The target is acetone carboxylase, or possibly a single domain of it, and the binder is a nanobody of 120 residues. The site spans helix, strand and loop, and combines a patch of aromatic side chains with several lysines and arginines. Everything said here about structures, contacts and binding comes from computational prediction, with nothing measured.

Target sequence: MRFTCSRAGCADAATSAIRWRNPKIHSEDRRKTWLACDAHLEVLRDFLAARDFPLAVVPVSELDDAEDRDR

Starting nanobody: QVQLQESGGGLVQPGGSLRLSCAASGLSIDDKWLSWYRQAPGKERELVATTYDDDGGTQYADSVKGRFTISRDNAKNTVSLQMNSLKPEDTAVYYCNLALDYYGRFAEYWGQGTQVTVSS

A model of the two together, with the target as the first chain:
């Protein structure tokens, strides 16, 4: 399965996934996923972290199909 | 074409006030994340304030809490930053930022910046 970077205008293969939620509107069970190539991991992660959104970064090799259902 | 244009910057004495405004065109601000950032000379750009549509509320950097107020006017497609009790440390170029997450796609747009200078 190919994973494409979530940054608009980027078509590079993603190597990382950022699982996150907006705690002001999402329950603790909700997880959204952004996909990041090496070049865009920092900007995507930092955007969420600056806003104190809970997040975790994992390699895309560790994703399963259940995470795609939450998109 | 999405464009963001800041206005309202200028020179002000310590303790003074300014109101920044950001007009968006080419995209509605409804349901978008709107923020003000600033970058002082020799420092990294920092998030100052953000506002979320639909009960998401507002969020402020600790250094500006109680002094700055972000507000949005969806009908005029604008976001504003009221800056009170200004300090020399608030001197920076202030940037408007619009961001969105659309089905896992992240996009953001930046204005050109407006200079705020707080000095005697």
């Amino acid at each position: 399965m190919r994973f494409t970077c979530s940054r608009a205008g980027c078509a590079d293969a993603a190597t990382s996934a950022i699982r996150w939620r907006n705690p002001k509107i999402h329950s603790e069970d909700r997880r959204k996923t952004w996909l990041a190539c090496d070049a865009h991991l920092e900007v995507l992660r930092d955007f969420l972290a600056a806003r104190d959104f809970p997040l975790a970064v994992v390699p895309v090799s560790e994703l399963d199909d259940a995470e795609d259902r939450d998109r | 074409q999405v464009q963001l244009q800041e206005s309202g910057g200028g020179l002000v004495q310590p303790g003074g006030s300014l109101r920044l405004s950001c007009a968006a065109s080419g995209l509605s601000i409804d349901d978008k994340w709107l923020s003000w950032y600033r970058q002082a000379p020799g420092k990294e750009r920092e998030l100052v304030a953000t506002t979320y549509d639909d009960d998401g509320g507002t969020q402020y950097a600790d250094s500006v809490k109680g002094r700055f107020t972000i507000s949005r006017d969806n009908a005029k497609n604008t976001v504003s930053l009221q800056m009170n009790s200004l300090k020399p440390e608030d001197t920076a170029v202030y940037y408007c930022n619009l961001a969105l997450d659309y089905y896992g796609r992240f996009a953001e747009y930046w204005g050109q910046g407006t200079q705020v200078t707080v000095s005697s």

Residues are numbered sequentially along each chain, without an antibody numbering scheme. In the starting model, the nanobody's W33 in CDR1 lies against target W20, W34 and F47. In CDR3, F106 nestles among target R7, W34, L44 and F47, while D101 and E108 form salt bridges with target K32 and R7, respectively. The nanobody's S35 and Y37 hydrogen bond to target R51, and CDR2 reaches target K24 and F53. Each variant is made from the best design so far and compared with it.

The first variant, Y52N in CDR2, is predicted to be neutral and is not kept. The tyrosine rests against target K24 and F53, whereas the smaller asparagine holds on to F53 alone. Elsewhere, binder W33 picks up target F53 and binder T50 engages target R51, while binder L47 lets go of target A50 and R51. These gains and losses may cancel.

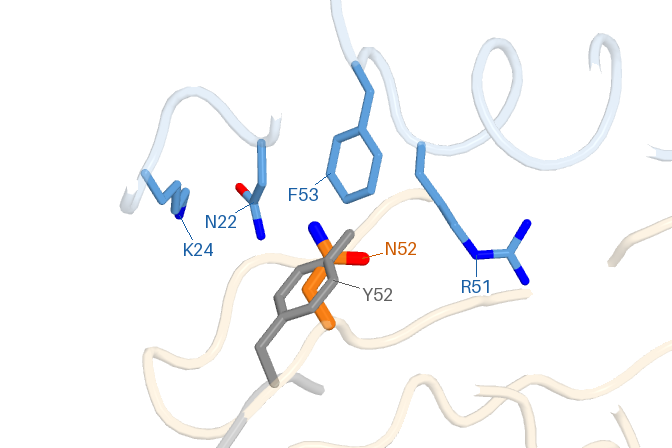
Y52N beside target K24, R51 and F53, with the old side chain in gray, the new one in orange and target residues in blue. Dashes in these pictures mark polar contacts in a single prediction; the text follows the consensus of the predictions, so the two can differ.

With S35I in CDR1 and D101Y in CDR3, the modelled interaction gets much weaker. The variant cannot be placed reliably on the target, so its contacts are unknown. Chemically, isoleucine cannot reproduce the serine's hydrogen bond to target R51, and tyrosine lacks the charge that pairs with target K32. Either change could be responsible.

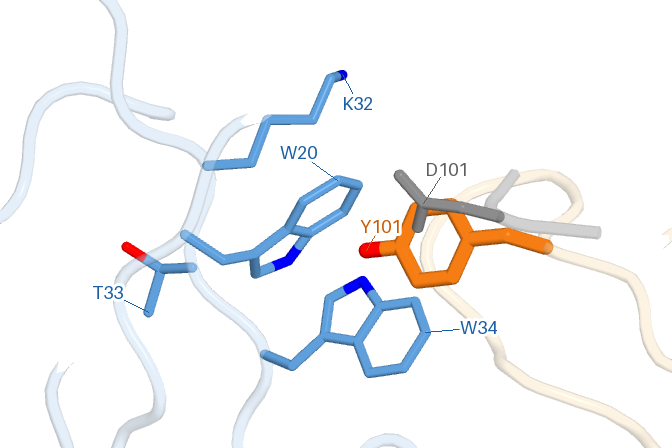
D101Y with target W20, K32, T33 and W34.

Combining G56I in CDR2 with D101S gives a poorer predicted binder. The isoleucine adds packing against target K24 and I25, although binder Y52 loses its own. Serine 101 hydrogen bonds to target D70 but gives up the aspartate's links to target K32 and W34. Losing the salt bridge is a plausible cost, and the starting design stays in place.

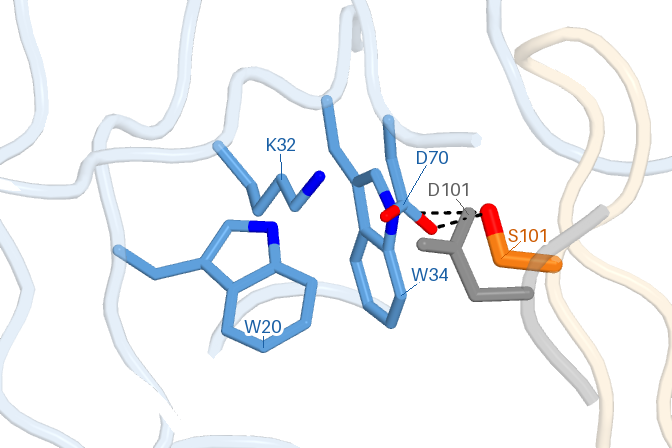
D101S among target W20, K32, W34 and D70.

D30S in CDR1 and A107S in CDR3 are together predicted to stabilize the complex, and this becomes the best design so far. Their own contacts do not explain it: before and after, position 30 has no lasting contact and position 107 only grazes target A8. The effect may be indirect, since binder W33 now reaches target F53 and binder R105 meets target A8, though binder Y52 leaves target K24.

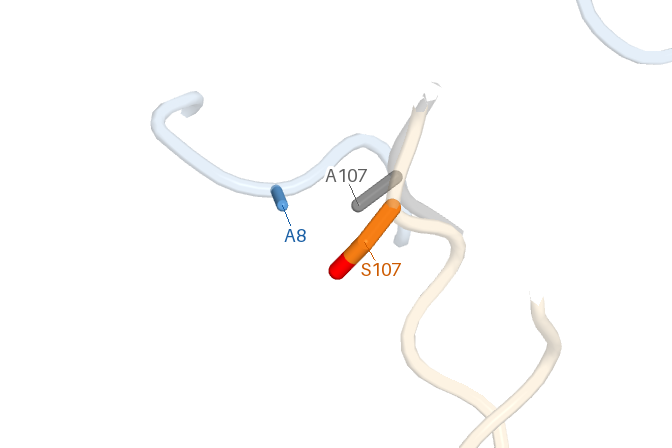
A107S next to target A8.

G104N, in CDR3, leaves the modelled interaction about as strong as before, and glycine stays. This residue hydrogen bonds to target S6 through its backbone, which asparagine can also do. Binder R105 slips off target A8 at little apparent cost.

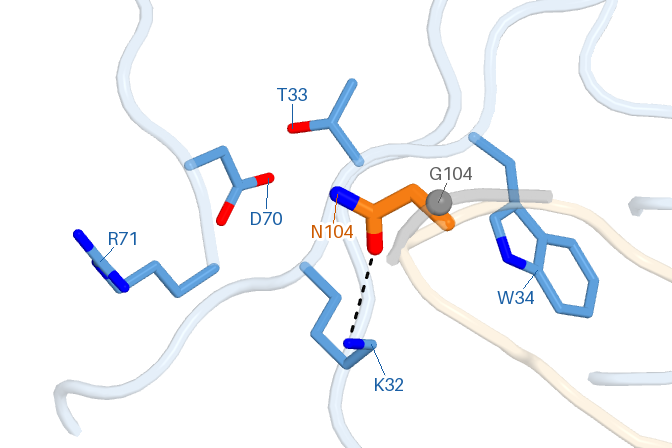
G104N with target K32, T33, W34, D70 and R71.

The CDR3 pair F106S and S107T is computed to be highly unfavorable, and no dependable binding arrangement emerges. F106 normally fills the space among target R7, W34, L44 and F47 while its backbone bonds to that of target S6 and A8. Serine is far too small and polar to replace the ring, making it the likelier culprit, though this variant does not separate the changes.

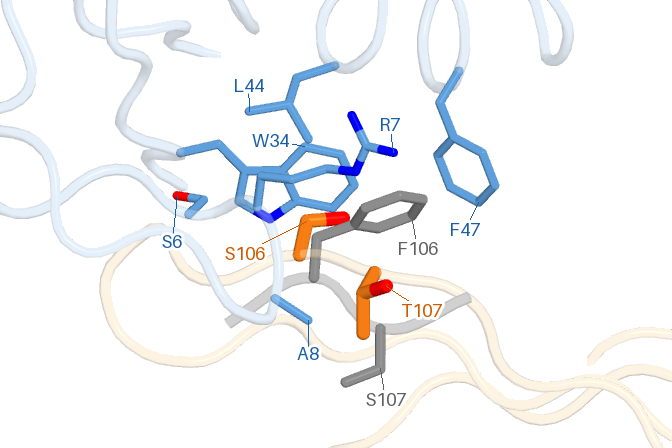
F106S and S107T amid target S6, R7, A8, W34, L44 and F47.

S35R on its own is predicted to destabilize the complex severely. The arginine leans on target F47, but the serine's hydrogen bond to target R51 is gone. So are the framework contacts from Y37 to target R51 and from L47 to target A50 and R51. A long, positive side chain probably crowds and repels the target's arginine.

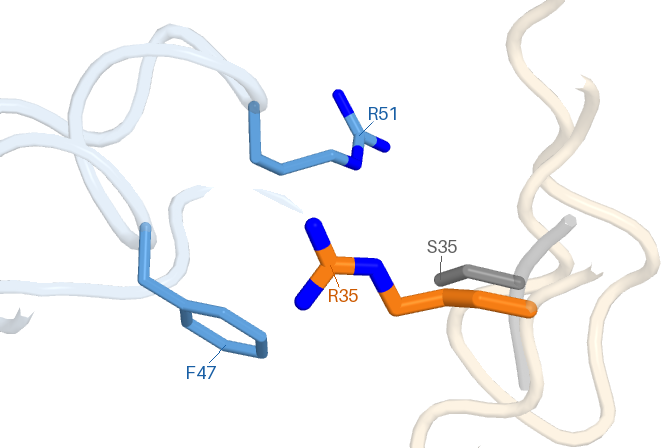
S35R near target F47 and R51.

At the same position, S35N makes a poorer predicted binder. Asparagine still hydrogen bonds to target R51, and the only contact lost is between binder R105 and target A8, so the contacts offer little explanation. Serine's small size or bonding geometry may matter here, and it is retained.

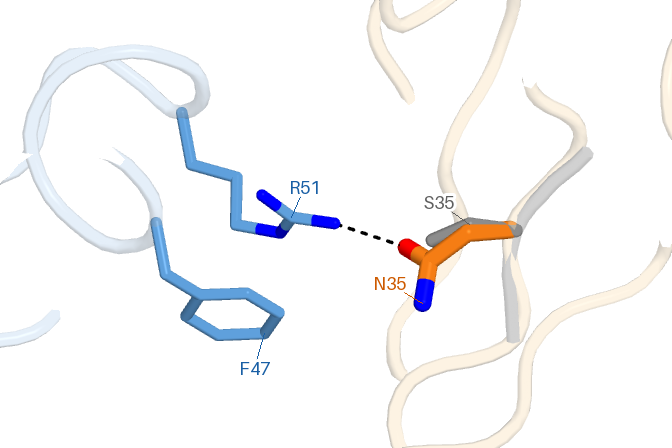
S35N near target F47 and R51.

Changing CDR3 with N97A and G104S is predicted to be deleterious. Alanine loses the asparagine's faint touch on target F47 and R51, while serine 104 preserves the backbone bond to target S6. Despite new contacts elsewhere, binder W33 comes away from target W34 and binder F106 from target R7. Since position 104 tolerates asparagine, suspicion leans toward N97A, but neither change is tested alone.

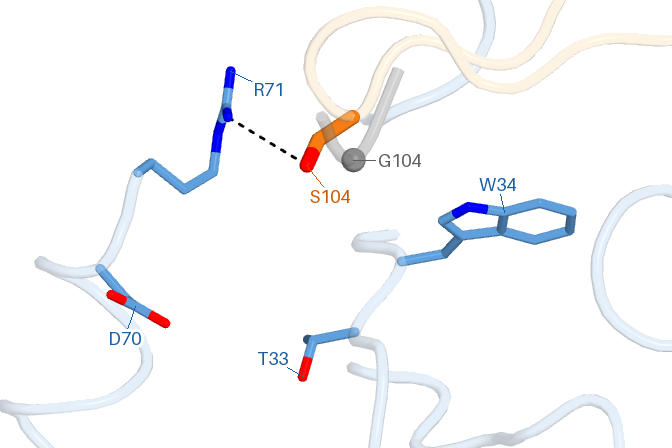
G104S with target T33, W34, D70 and R71.

When CDR2 takes Y52L and D55G, the modelled interaction gets stronger, and both changes are carried forward. Leucine keeps the tyrosine's contact with target F53 and adds target R51, although binder L47 loses target A50. A compact hydrophobic side chain may fit well between the aromatic ring and the arginine's carbon chain. Position 55 stays clear of the target, but glycine could contribute by easing the loop's turn.

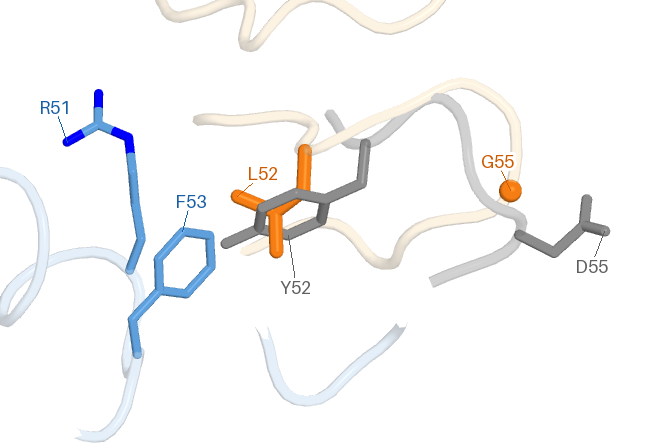
Y52L and D55G with target R51 and F53.

G57A, also in CDR2, is predicted to be beneficial and joins the best design so far. Glycine hardly reaches target K24, whereas alanine's methyl group settles against it. Binder L52 also gains contact with that lysine and a backbone hydrogen bond to target N22, and binder L47 regains target A50. The closer fit seems to outweigh the loss of hydrogen bonds from binder T50 and Q59 to target R51.

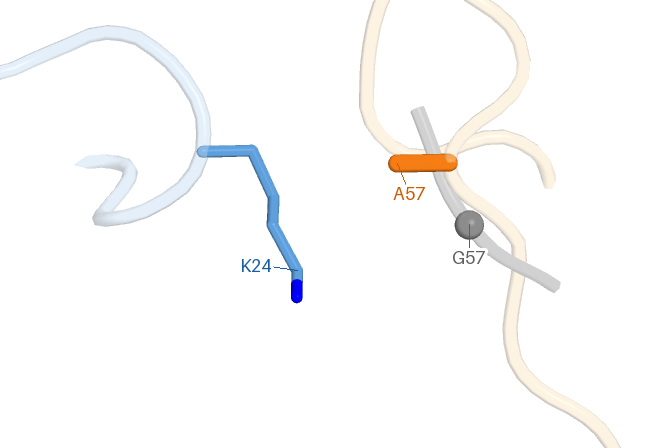
G57A beside target K24.

A variant carrying S107V and E108F in CDR3 is computed to be unfavorable. Valine makes fuller contact with target A8, and phenylalanine lies along target R7, but the glutamate's salt bridge to that arginine disappears. The likely lesson is that added hydrophobic contact does not repay a lost charge pair here, though the two changes are not separated.

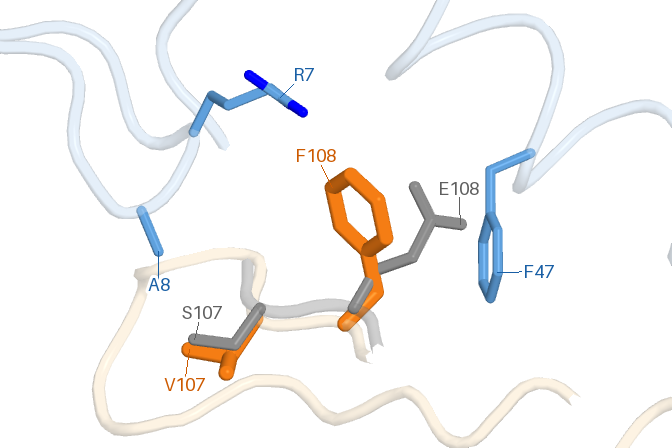
S107V and E108F with target R7, A8 and F47.

The modelled interaction gets weaker with A57D in CDR2 and Y103G in CDR3. Aspartate still touches target K24 but forms no salt bridge with it, and binder L52 loses its backbone bond to target N22. Glycine removes the tyrosine's contact with target R71 and may loosen CDR3. The cost could lie in either loop.

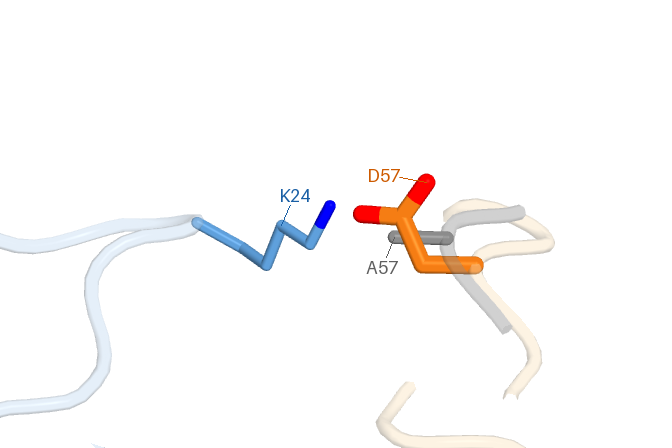
A57D beside target K24.

D53N, in CDR2, yields a far poorer predicted binder. Aspartate sits against target K24, while asparagine only skims target K24 and I25. The two side chains are nearly the same shape, which suggests that attraction between the negative charge and the lysine matters, even without a modelled salt bridge.

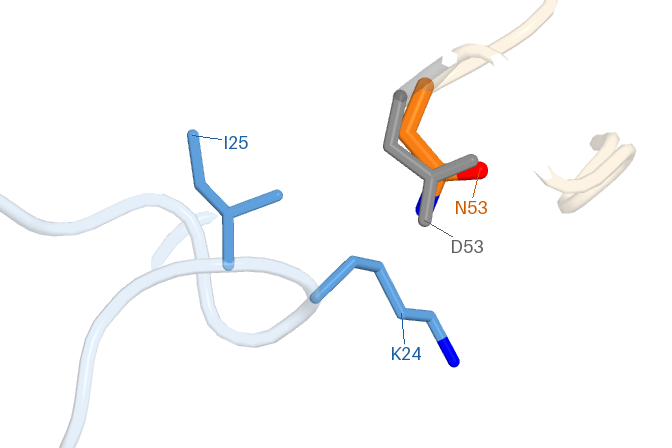
D53N with target K24 and I25.

S107T alone is predicted to be neutral, so serine remains. Threonine's extra methyl group rests on target A8, and the other contacts hold steady. This tolerance strengthens the inference that F106S caused the damage when the two changes came together.

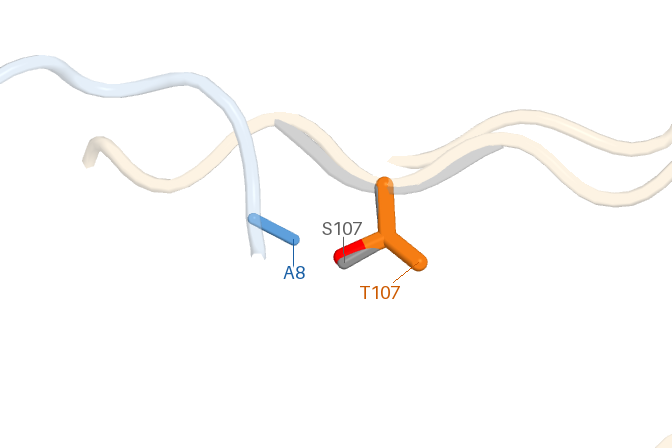
S107T next to target A8.

Pairing T50I in CDR2 with D101A is predicted to be strongly deleterious, leaving no trustworthy model of the complex. Threonine 50 only brushes target R51, though isoleucine might crowd it. D101 is much more involved: it lies against target W20 and W34, hydrogen bonds to the latter and pairs with target K32. Alanine can supply none of that polar chemistry.

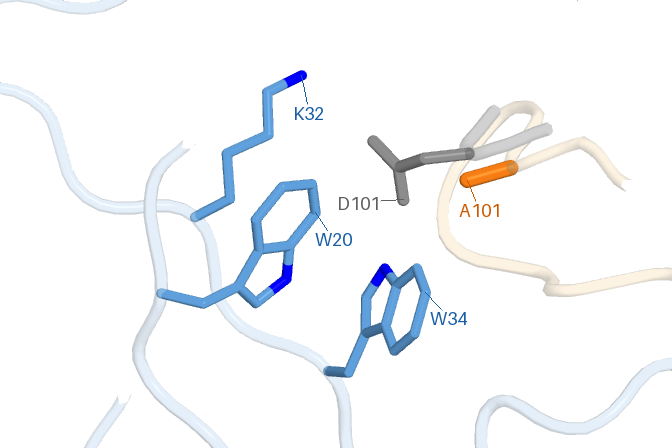
D101A with target W20, K32 and W34.

D53N together with D101I makes the modelled interaction much weaker. Isoleucine still touches target W34 but forfeits the hydrogen bond to it and the salt bridge with target K32, and binder G104 loses its bond to target S6. Asparagine 53 again draws back from target K24. Because D53N is so costly alone, the share due to D101I is unknown.

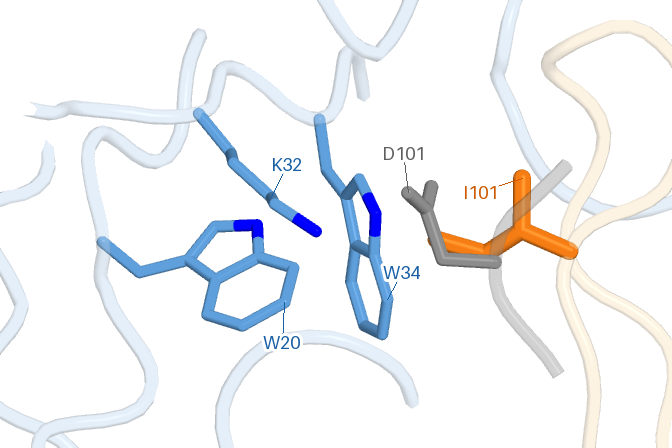
D101I with target W20, K32 and W34.

Q59M, in CDR2, makes little difference to predicted binding and is not adopted. Methionine gives up the glutamine's hydrogen bond to the backbone of target A50, stays against target R51 and adds contact with target D52. The exchange appears to be roughly even.

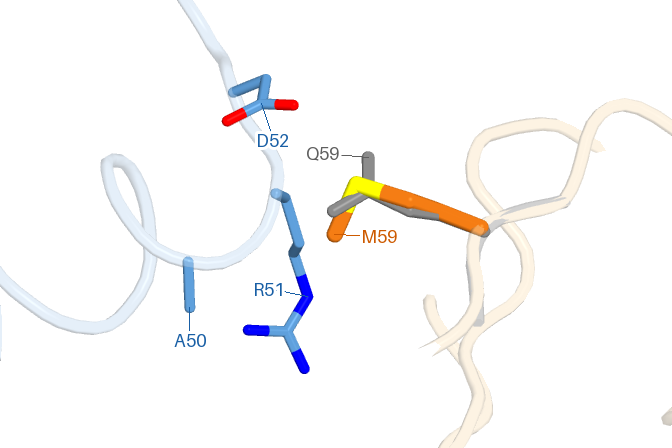
Q59M alongside target A50, R51 and D52.

Y103E and R105Y in CDR3 are computed to be neither favorable nor unfavorable as a pair, and are not kept. Glutamate 103 largely withdraws from target R71, while position 105 trades target A8 for target S6 and R71. The new tyrosine may simply take over the old one's job.

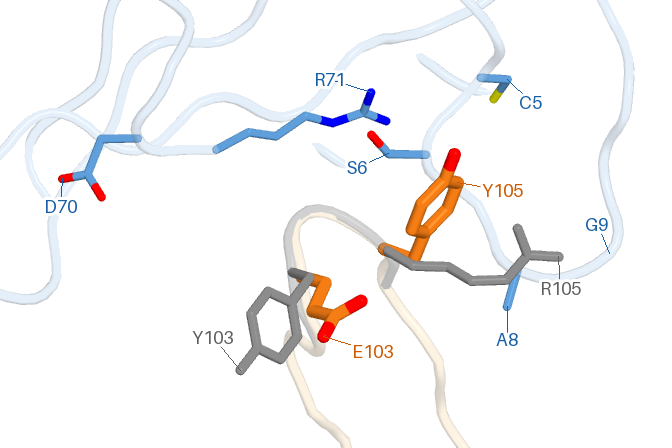
Y103E and R105Y with target S6, A8, D70 and R71.

The best design overall carries D30S, Y52L, D55G, G57A and A107S. It is a far better predicted binder than the starting nanobody, and its interface is modelled with confidence.

Final nanobody: QVQLQESGGGLVQPGGSLRLSCAASGLSISDKWLSWYRQAPGKERELVATTLDDGGATQYADSVKGRFTISRDNAKNTVSLQMNSLKPEDTAVYYCNLALDYYGRFSEYWGQGTQVTVSS

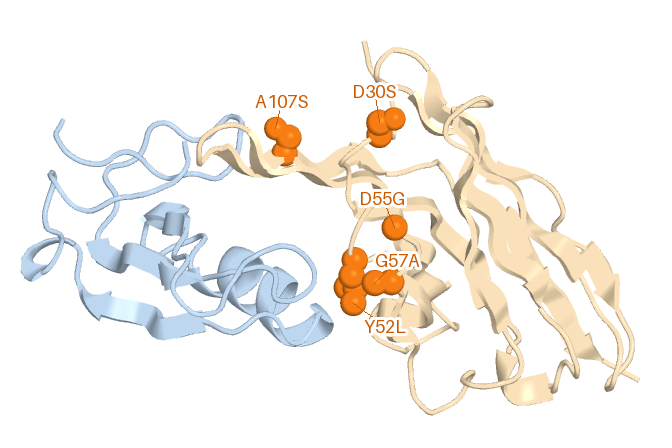
The whole final complex, with the target in pale blue, the binder in pale orange and the side chains that differ from the start as orange spheres.

For this target, the predictions favor an aromatic core supported by well-matched polar groups. Binder W33 and F106 cover the hydrophobic patch around target W34 and F47. Acidic side chains face the target's positive charges, with binder D53 at target K24, binder D101 at target K32 and binder E108 at target R7. The evidence is cleanest for D53, since the other two are only changed in pairs, but every variant that removes one of these acids fares worse. Target R51 is best served by a small serine at binder position 35, alongside framework Y37.

In CDR2, the models favor compact hydrophobic side chains: alanine at 57 against target K24, and leucine at 52, introduced together with glycine at 55, against target R51 and F53. Binder positions 59, 104 and 107 allow some variation, as do 103 and 105 when changed together. The predictions argue against enlarging position 35, stripping the ring from position 106, or giving up the acids at 53, 101 and 108, even in exchange for more hydrophobic contact.